Editing a minibinder against pseudoazurin

The target was pseudoazurin from Alphaproteobacteria, with this sequence: MLTRRNFMFSVAAMAGTGSALACPAPASVGNAHSVLMLNAACGDPDTPNVFEPAILRIKPGDSVTFVPTDAGHNSASKRGMIPNGADAWNGAMDTNLTVEFPIPGIYGHICLPHYEWGMVGLIVVGNDLSNLHSVKKVRHPGSARKVFRSLLKELEA

The starting binder was a 66-residue minibinder: MTPEERAERSPEFFSAEDLEGMRDNLRAFRRFYDEAGGDGRARREYRDMADYFARLIELVEEREAQ

In silico complex, binder last:
């Protein structure tokens, strides 16, 4: 699907400067939210394989759709990083997956293909940080360890 | 670091429950590699991802068999 806006963004991107208008943007409309799965961070082509937003804050009962904006990604909940009683998820690669979040707390999720490369994110439901201590105990391979540490530190700020 | 060397540092972070997803990833990146045209960098990245998962699967399976 090419639009006038996409054509303009493609030209701007070839000029080598980051433009907010060239970047896909996640959406939040009422109780429905999205997390984009991208080959590169908006405005920074040297930061590969990201979820945007990396931290999403929602209310209990809201939904999140993981959108395969670029190919080669999924979202799966990370074992040990979701609240007790919450349902795990494991999306198929390149699939829109919608998950509902009735239980408050912190939810860690990963892109399984790019987990070791640090493609990870957090969803915080109801501003509930009560499972933060448990979430921080989970160990991670490669770059995922430092990315999660940074995101979790941001929640404490 | 080669993709195999990276995989060898990581198997304790995965369980048998992850194997089916890893196999799906391996098949997908092999397909992406076979379908890729033009840009040699993208094709090499797909190969590297496939090699990573192929090795990681071997290590997790070997651990589960012991």

All structures and outcomes here were predicted by computation, and none was measured in an experiment.

The site consisted mostly of target loops, together with a helical stretch running through Tyr115, Glu116 and Trp117. The binder's first helix set Arg6 and Ser10 against that stretch and Phe13 against the target loop from Arg139 to Pro141. Its second helix gathered Asn25, Ala28, Phe29 and Phe32 around target Met93, while its third brought Met49, Tyr52 and Phe53 to the target surface from Pro113 to Trp117. Each variant was made from, and compared with, the best design so far, called the template.

With R6E, the binder's affinity was predicted to fall sharply. In the first helix, binder Arg6 had rested against target Glu116 and Trp117, whereas the variant could not be placed reliably on the target. A long, positive side chain suits an acid beside an aromatic ring, and a glutamate there probably repelled the target's acid.

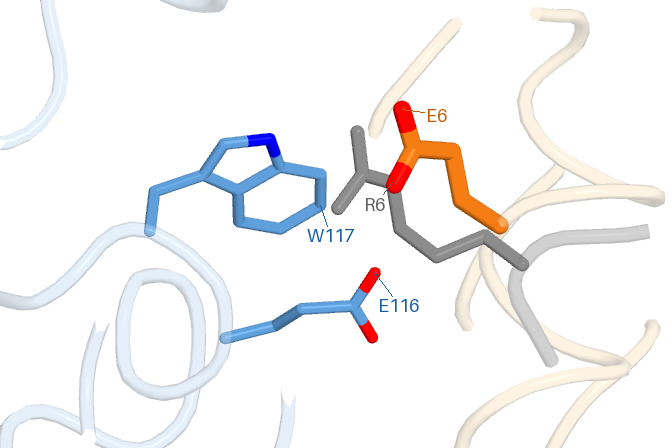
R6E beside target Glu116 and Trp117, with the old side chain in gray, the new one in orange and target residues in blue. In every panel, a dashed line is a polar contact in that particular model; the text counts only contacts that most of the models share.

For A28E with M49F, the predicted outcome was a large loss of affinity. Binder Ala28 had sat against target Met93, and binder Met49 against target Pro113, His114 and Trp117. No dependable bound structure emerged. A charge pressed against methionine or a rigid ring replacing a flexible chain could each have done harm, but their effects could not be separated.

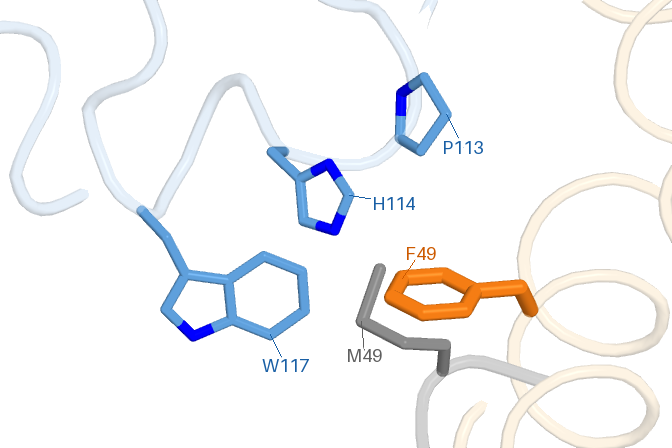
M49F with target Pro113, His114 and Trp117.

Relative to the template, D24H with F32L left the modelled association about the same. Binder position 24, in the second helix, had no consistent target contact with either side chain. Binder Leu32 only grazed target Gly72, where phenylalanine had leaned on target Met93, and binder Asn25 lost its packing against target Met93 and Pro113. The ring at position 32 therefore seemed dispensable.

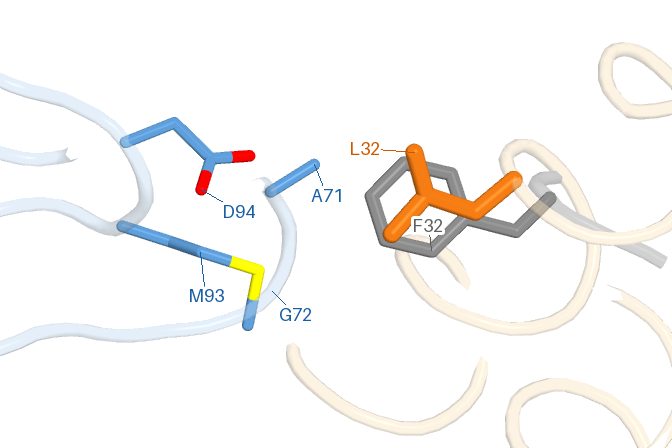
F32L with target Ala71, Gly72, Met93 and Asp94.

The variant with M49F and F53E looked, in prediction, like a worse binder than the template. Both original third-helix side chains had touched target Pro113, and the variant's position on the target was uncertain. Glutamate is a poor substitute for a ring covering proline, which may explain the loss. However, both variants containing M49F had lost ground, so that edit was also suspect.

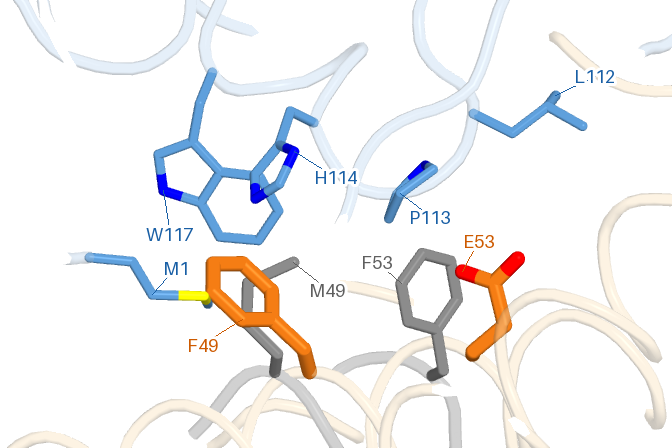
M49F and F53E with target Leu112, Pro113, His114 and Trp117.

F29M with Y52F was predicted to render the binder far less potent at binding the target. Binder Phe29 had spanned target Met93 and Pro113, while binder Tyr52 had hydrogen-bonded to target Glu116 and lain against target Trp117. The edits removed the ring from the first position and the hydroxyl from the second, and there was no trustworthy complex from which to read new contacts.

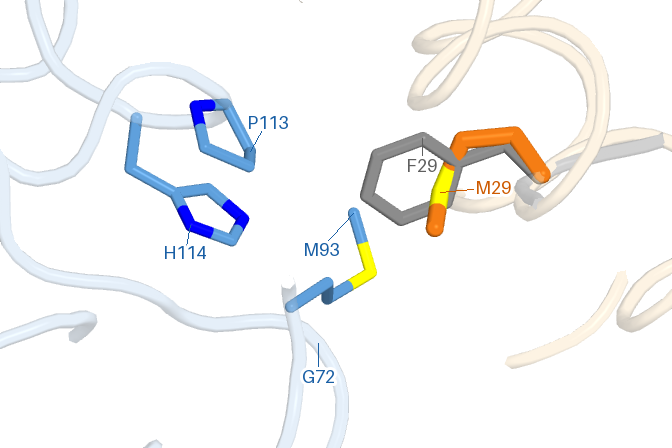
F29M with target Gly72, Met93, Pro113 and His114, the variant overlaid on the earlier design's pose.

The F29M substitution alone reduced computed affinity. Binder Met29 still touched target Met93 but no longer target Pro113. Binder Asn25 also lost that proline and binder Tyr52 lost target Trp117, although contacts with target Lys78 and Leu112 appeared elsewhere. A broad ring probably bridged the two target loops better than a thin chain. The steeper fall in the previous variant suggested that Y52F had added harm, at least alongside F29M.

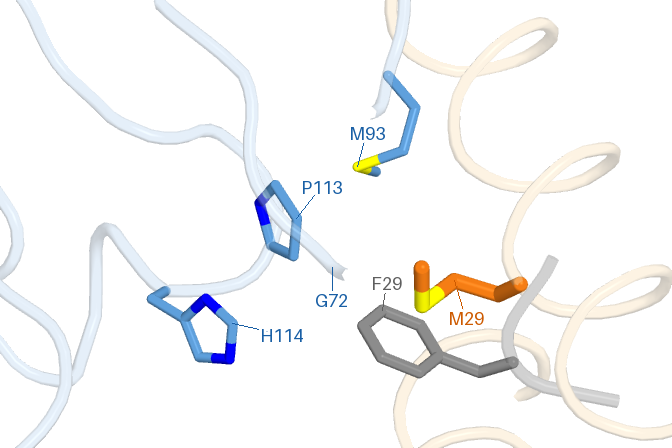
F29M with target Gly72, Met93, Pro113 and His114.

With F29E, the binder's affinity was expected to fall. Binder Glu29 kept contact with target Met93, lost target Pro113 and brought its negative charge close to target Asp94. The binder shifted, and its Ala28 and Phe32 came away from target Met93 as its Met22 and Phe53 met target Leu112. Both the missing ring and the charge repulsion plausibly contributed.

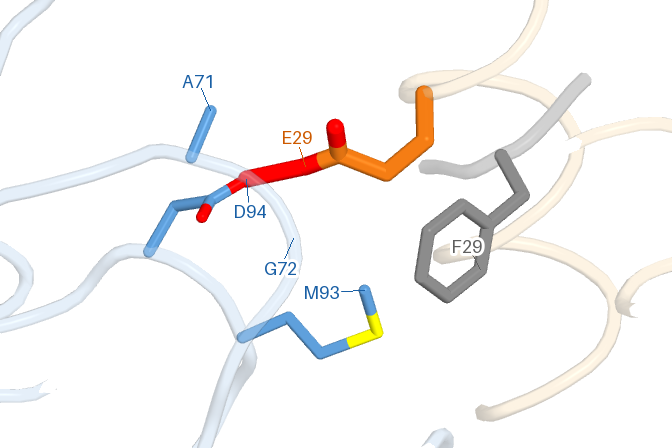
F29E with target Ala71, Gly72, Met93 and Asp94, the old binder overlaid on the new pose.

For F32K, the predicted outcome was a large gain of affinity. In the second helix, binder Phe32 had lain against target Met93, whereas Lys32 formed a salt bridge with neighbouring target Asp94. Binder Asp24 now touched target Ala92 and hydrogen-bonded to the backbone of target Met93, and binder Phe13 gained a backbone hydrogen bond to target Lys78. Some contacts went, including the bond from binder Ser10 to target Glu116. Since leucine had made little difference in its paired variant, the benefit probably came from supplying a complementary charge more than from removing the ring. This variant became the template.

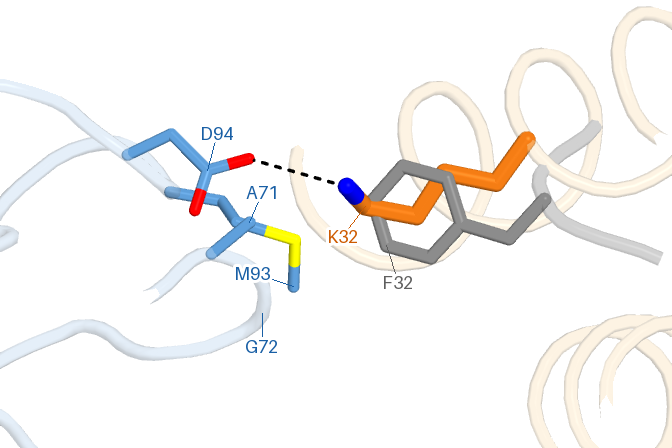
F32K with target Ala71, Gly72, Met93 and Asp94.

Relative to the new template, S15T with D24H weakened the predicted association. Binder Ser15, in the loop after the first helix, had rested on target Arg79, which threonine only brushed. Binder His24 gave up the aspartate's contact with target Ala92 and its bond to the target Met93 backbone, and the bond from binder Phe13 to target Lys78 also went. Position 24 now had contacts to lose, unlike when D24H was first tried, but either edit could have been responsible.

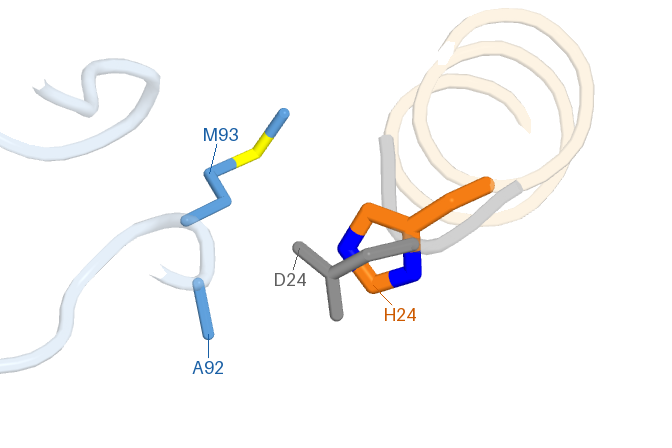
D24H with target Ala92 and Met93.

The variant with S15D and G21A looked like neither a better nor a worse binder in the prediction. Binder Asp15 turned the simple contact with target Arg79 into a salt bridge, while binder Ala21, like the glycine before it, hardly reached target Asn90 and Leu112. Binder Asp24 lost its hold on target Ala92 and Met93, so gains and losses may have cancelled. Neither edit was kept.

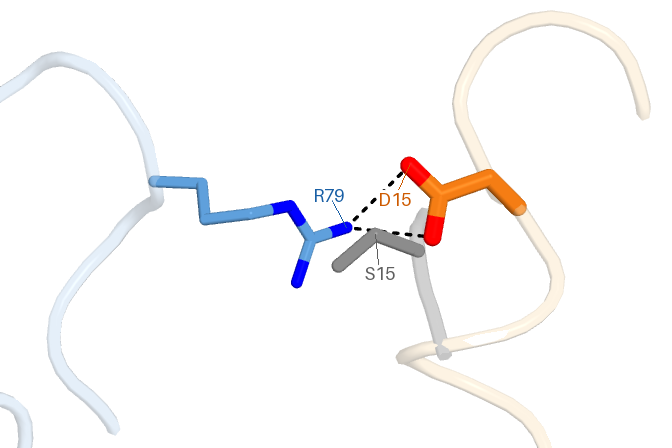
S15D with target Arg79.

R41E with E45Y was predicted to make the binder more potent at binding the target. Both positions lay in the third helix, and neither had made a lasting target contact. Binder Tyr45 now hydrogen-bonded to target His114, while binder Glu41 stayed out of contact. Binder Glu17 also gained a salt bridge with target Arg79. The tyrosine's long reach and terminal hydroxyl offered the most direct explanation, though an indirect effect of the charge reversal at position 41 remained possible. Both edits joined F32K in the template.

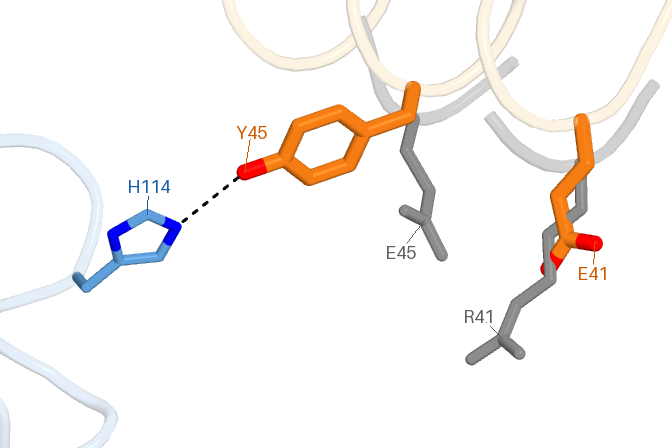
E45Y and R41E with target His114.

The S10W and S15D substitutions together were about neutral for computed affinity. Binder Ser10 had only skimmed target Glu116, whereas Trp10 spread across target Glu116, Pro141 and Gly142. Binder Asp15 again paired with target Arg79, but the salt bridge from binder Glu12 to target Arg139 disappeared. The added contacts may merely have replaced what was lost, and the template stayed as it was.

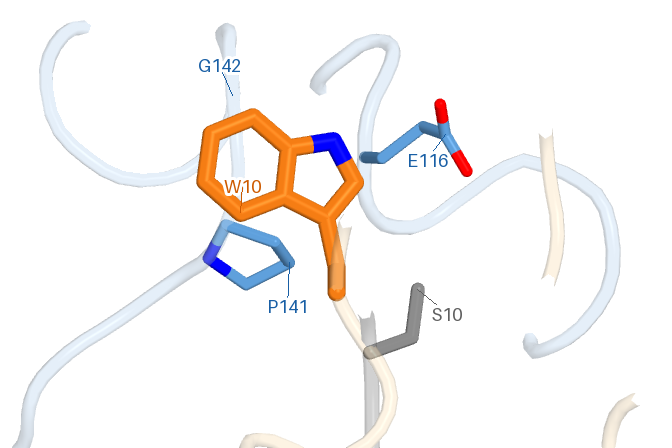
S10W with target Glu116, Pro141 and Gly142.

With R6Y and S15N, the binder's affinity was predicted to drop. Binder Tyr6 still lay against target Trp117 but could not reproduce the arginine's salt bridge with target Glu116. Binder Asn15 hydrogen-bonded to target Arg79, which the serine had scarcely reached. The binder moved, losing contacts from its Phe13 to target Lys78 and from its Phe14 to target Leu112. Loss of the positive charge was a likely cause, consistent with R6E, though R6Y was not tested alone.

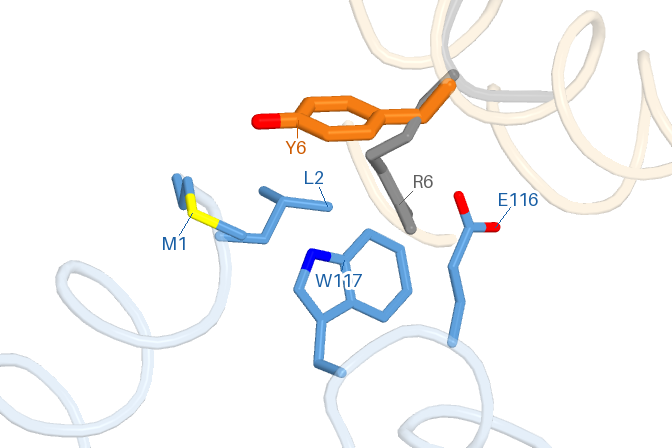
R6Y with target Glu116 and Trp117, the old binder overlaid on the new pose.

For D24M with F29W, the predicted outcome was little change in affinity. Binder Met24 lay against target Asn90 and Ala92 but lacked the aspartate's bond to the target backbone. Binder Trp29 retained both target Met93 and Pro113 and added target Gly72. This fitted the idea that position 29 needed an aromatic ring to span the two loops, which methionine and glutamate had not done. The edits were not carried forward.

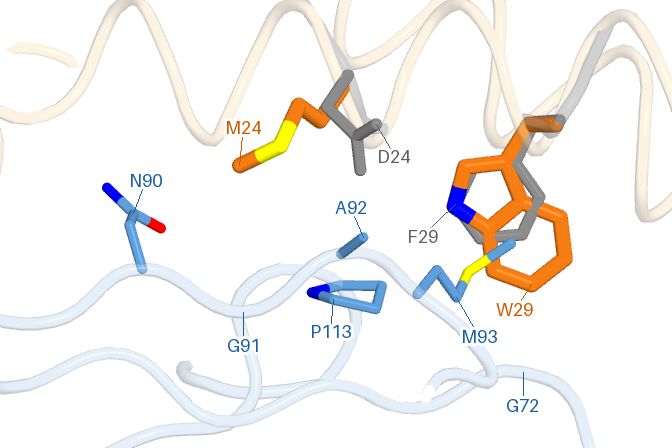
F29W and D24M with target Gly72, Asn90, Ala92, Met93 and Pro113, the old binder overlaid on the new pose.

Relative to the template, P11F with M49Q strengthened the modelled association. Binder Met49 had simply rested on target Pro113, whereas Gln49 hydrogen-bonded to that residue's backbone. Binder Arg6 gained a bond to the same backbone, while binder Glu17 lost its salt bridge with target Arg79. Glutamine is about as long and flexible as methionine but can donate a hydrogen bond to a carbonyl, which may have suited this spot. Binder position 11 had no consistent target contact before or after, though replacing proline could have affected the first helix, so neither edit could take sole credit. Both entered the template.

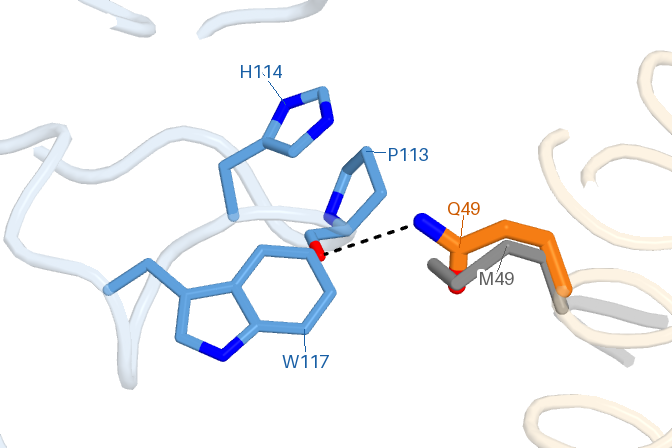
M49Q with target Pro113, His114 and Trp117.

The variant with R6H and N25W looked like a far worse binder by computation. Binder His6 still touched target Glu116 and Trp117 and hydrogen-bonded to the glutamate, but the salt bridge and the bond to the target Pro113 backbone were gone. Binder Asn25 had touched only target Met93, whereas Trp25 also reached target His73, Asn74, Leu112 and Pro113. Meanwhile binder Glu12, Phe13 and Phe14 lost contacts with target Arg139, Lys78 and Leu112, respectively. The shorter, mostly neutral histidine probably could not stand in for arginine, and the bulky tryptophan may also have disturbed the fit.

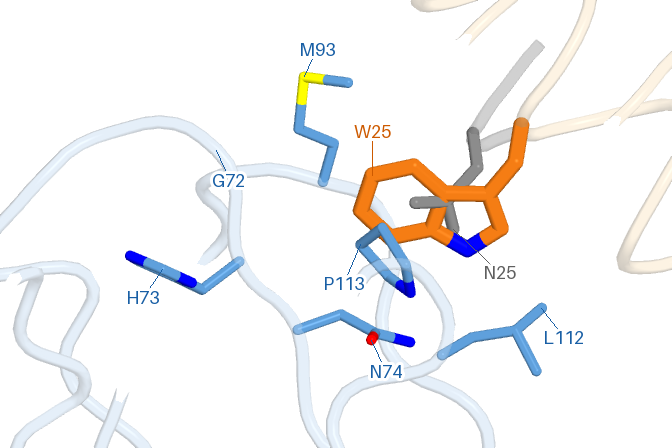
N25W with target Gly72, His73, Asn74, Met93, Leu112 and Pro113.

The best design overall carried P11F, F32K, R41E, E45Y and M49Q. It was predicted to bind far better than the starting binder, and its interface was modelled with confidence. Its sequence was: MTPEERAERSFEFFSAEDLEGMRDNLRAFRRKYDEAGGDGEARRYYRDQADYFARLIELVEEREAQ

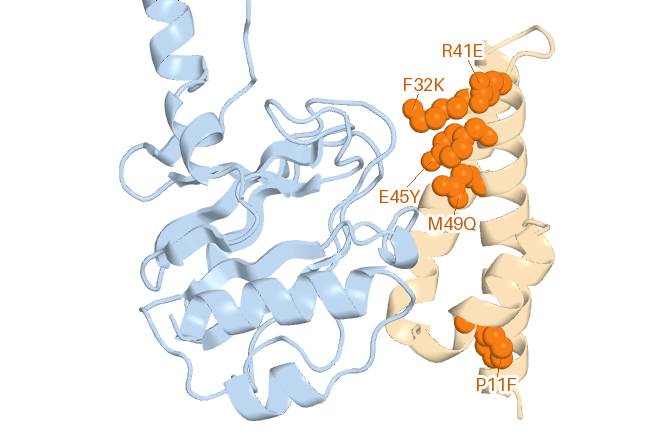
The whole final complex, with the target in pale blue, the binder in pale orange and side chains that differ from the start as orange spheres.

Taken together, the predictions favoured a nonpolar centre flanked by positive charges facing the target's acids. At the centre, binder Ala28, Phe29 and Phe53 covered target Met93, Leu112 and Pro113, with an aromatic ring preferred at position 29. Binder Lys32 paired with target Asp94, and binder Arg6 paired with target Glu116 while lying against target Trp117. Hydrogen bonds from binder Tyr45 to target His114 and from binder Gln49 to the target Pro113 backbone also appeared favourable, although each arrived with a second edit. Binder Glu12, Phe13 and Phe14 extended the interface to the target's Arg139 loop and Tyr115, but were never varied.

The predictions argued against replacing binder Arg6 and against methionine or an acid at binder position 29. On the weaker evidence of paired edits, they also disfavoured acids at binder positions 28 and 53 and phenylalanine at 49 or 52. Variants that added tryptophan contacts or a salt bridge from binder position 15 showed no predicted gain, so matching the target's charges and hydrogen-bonding groups seemed to matter most around its Asp94 and its stretch from Pro113 to Glu116.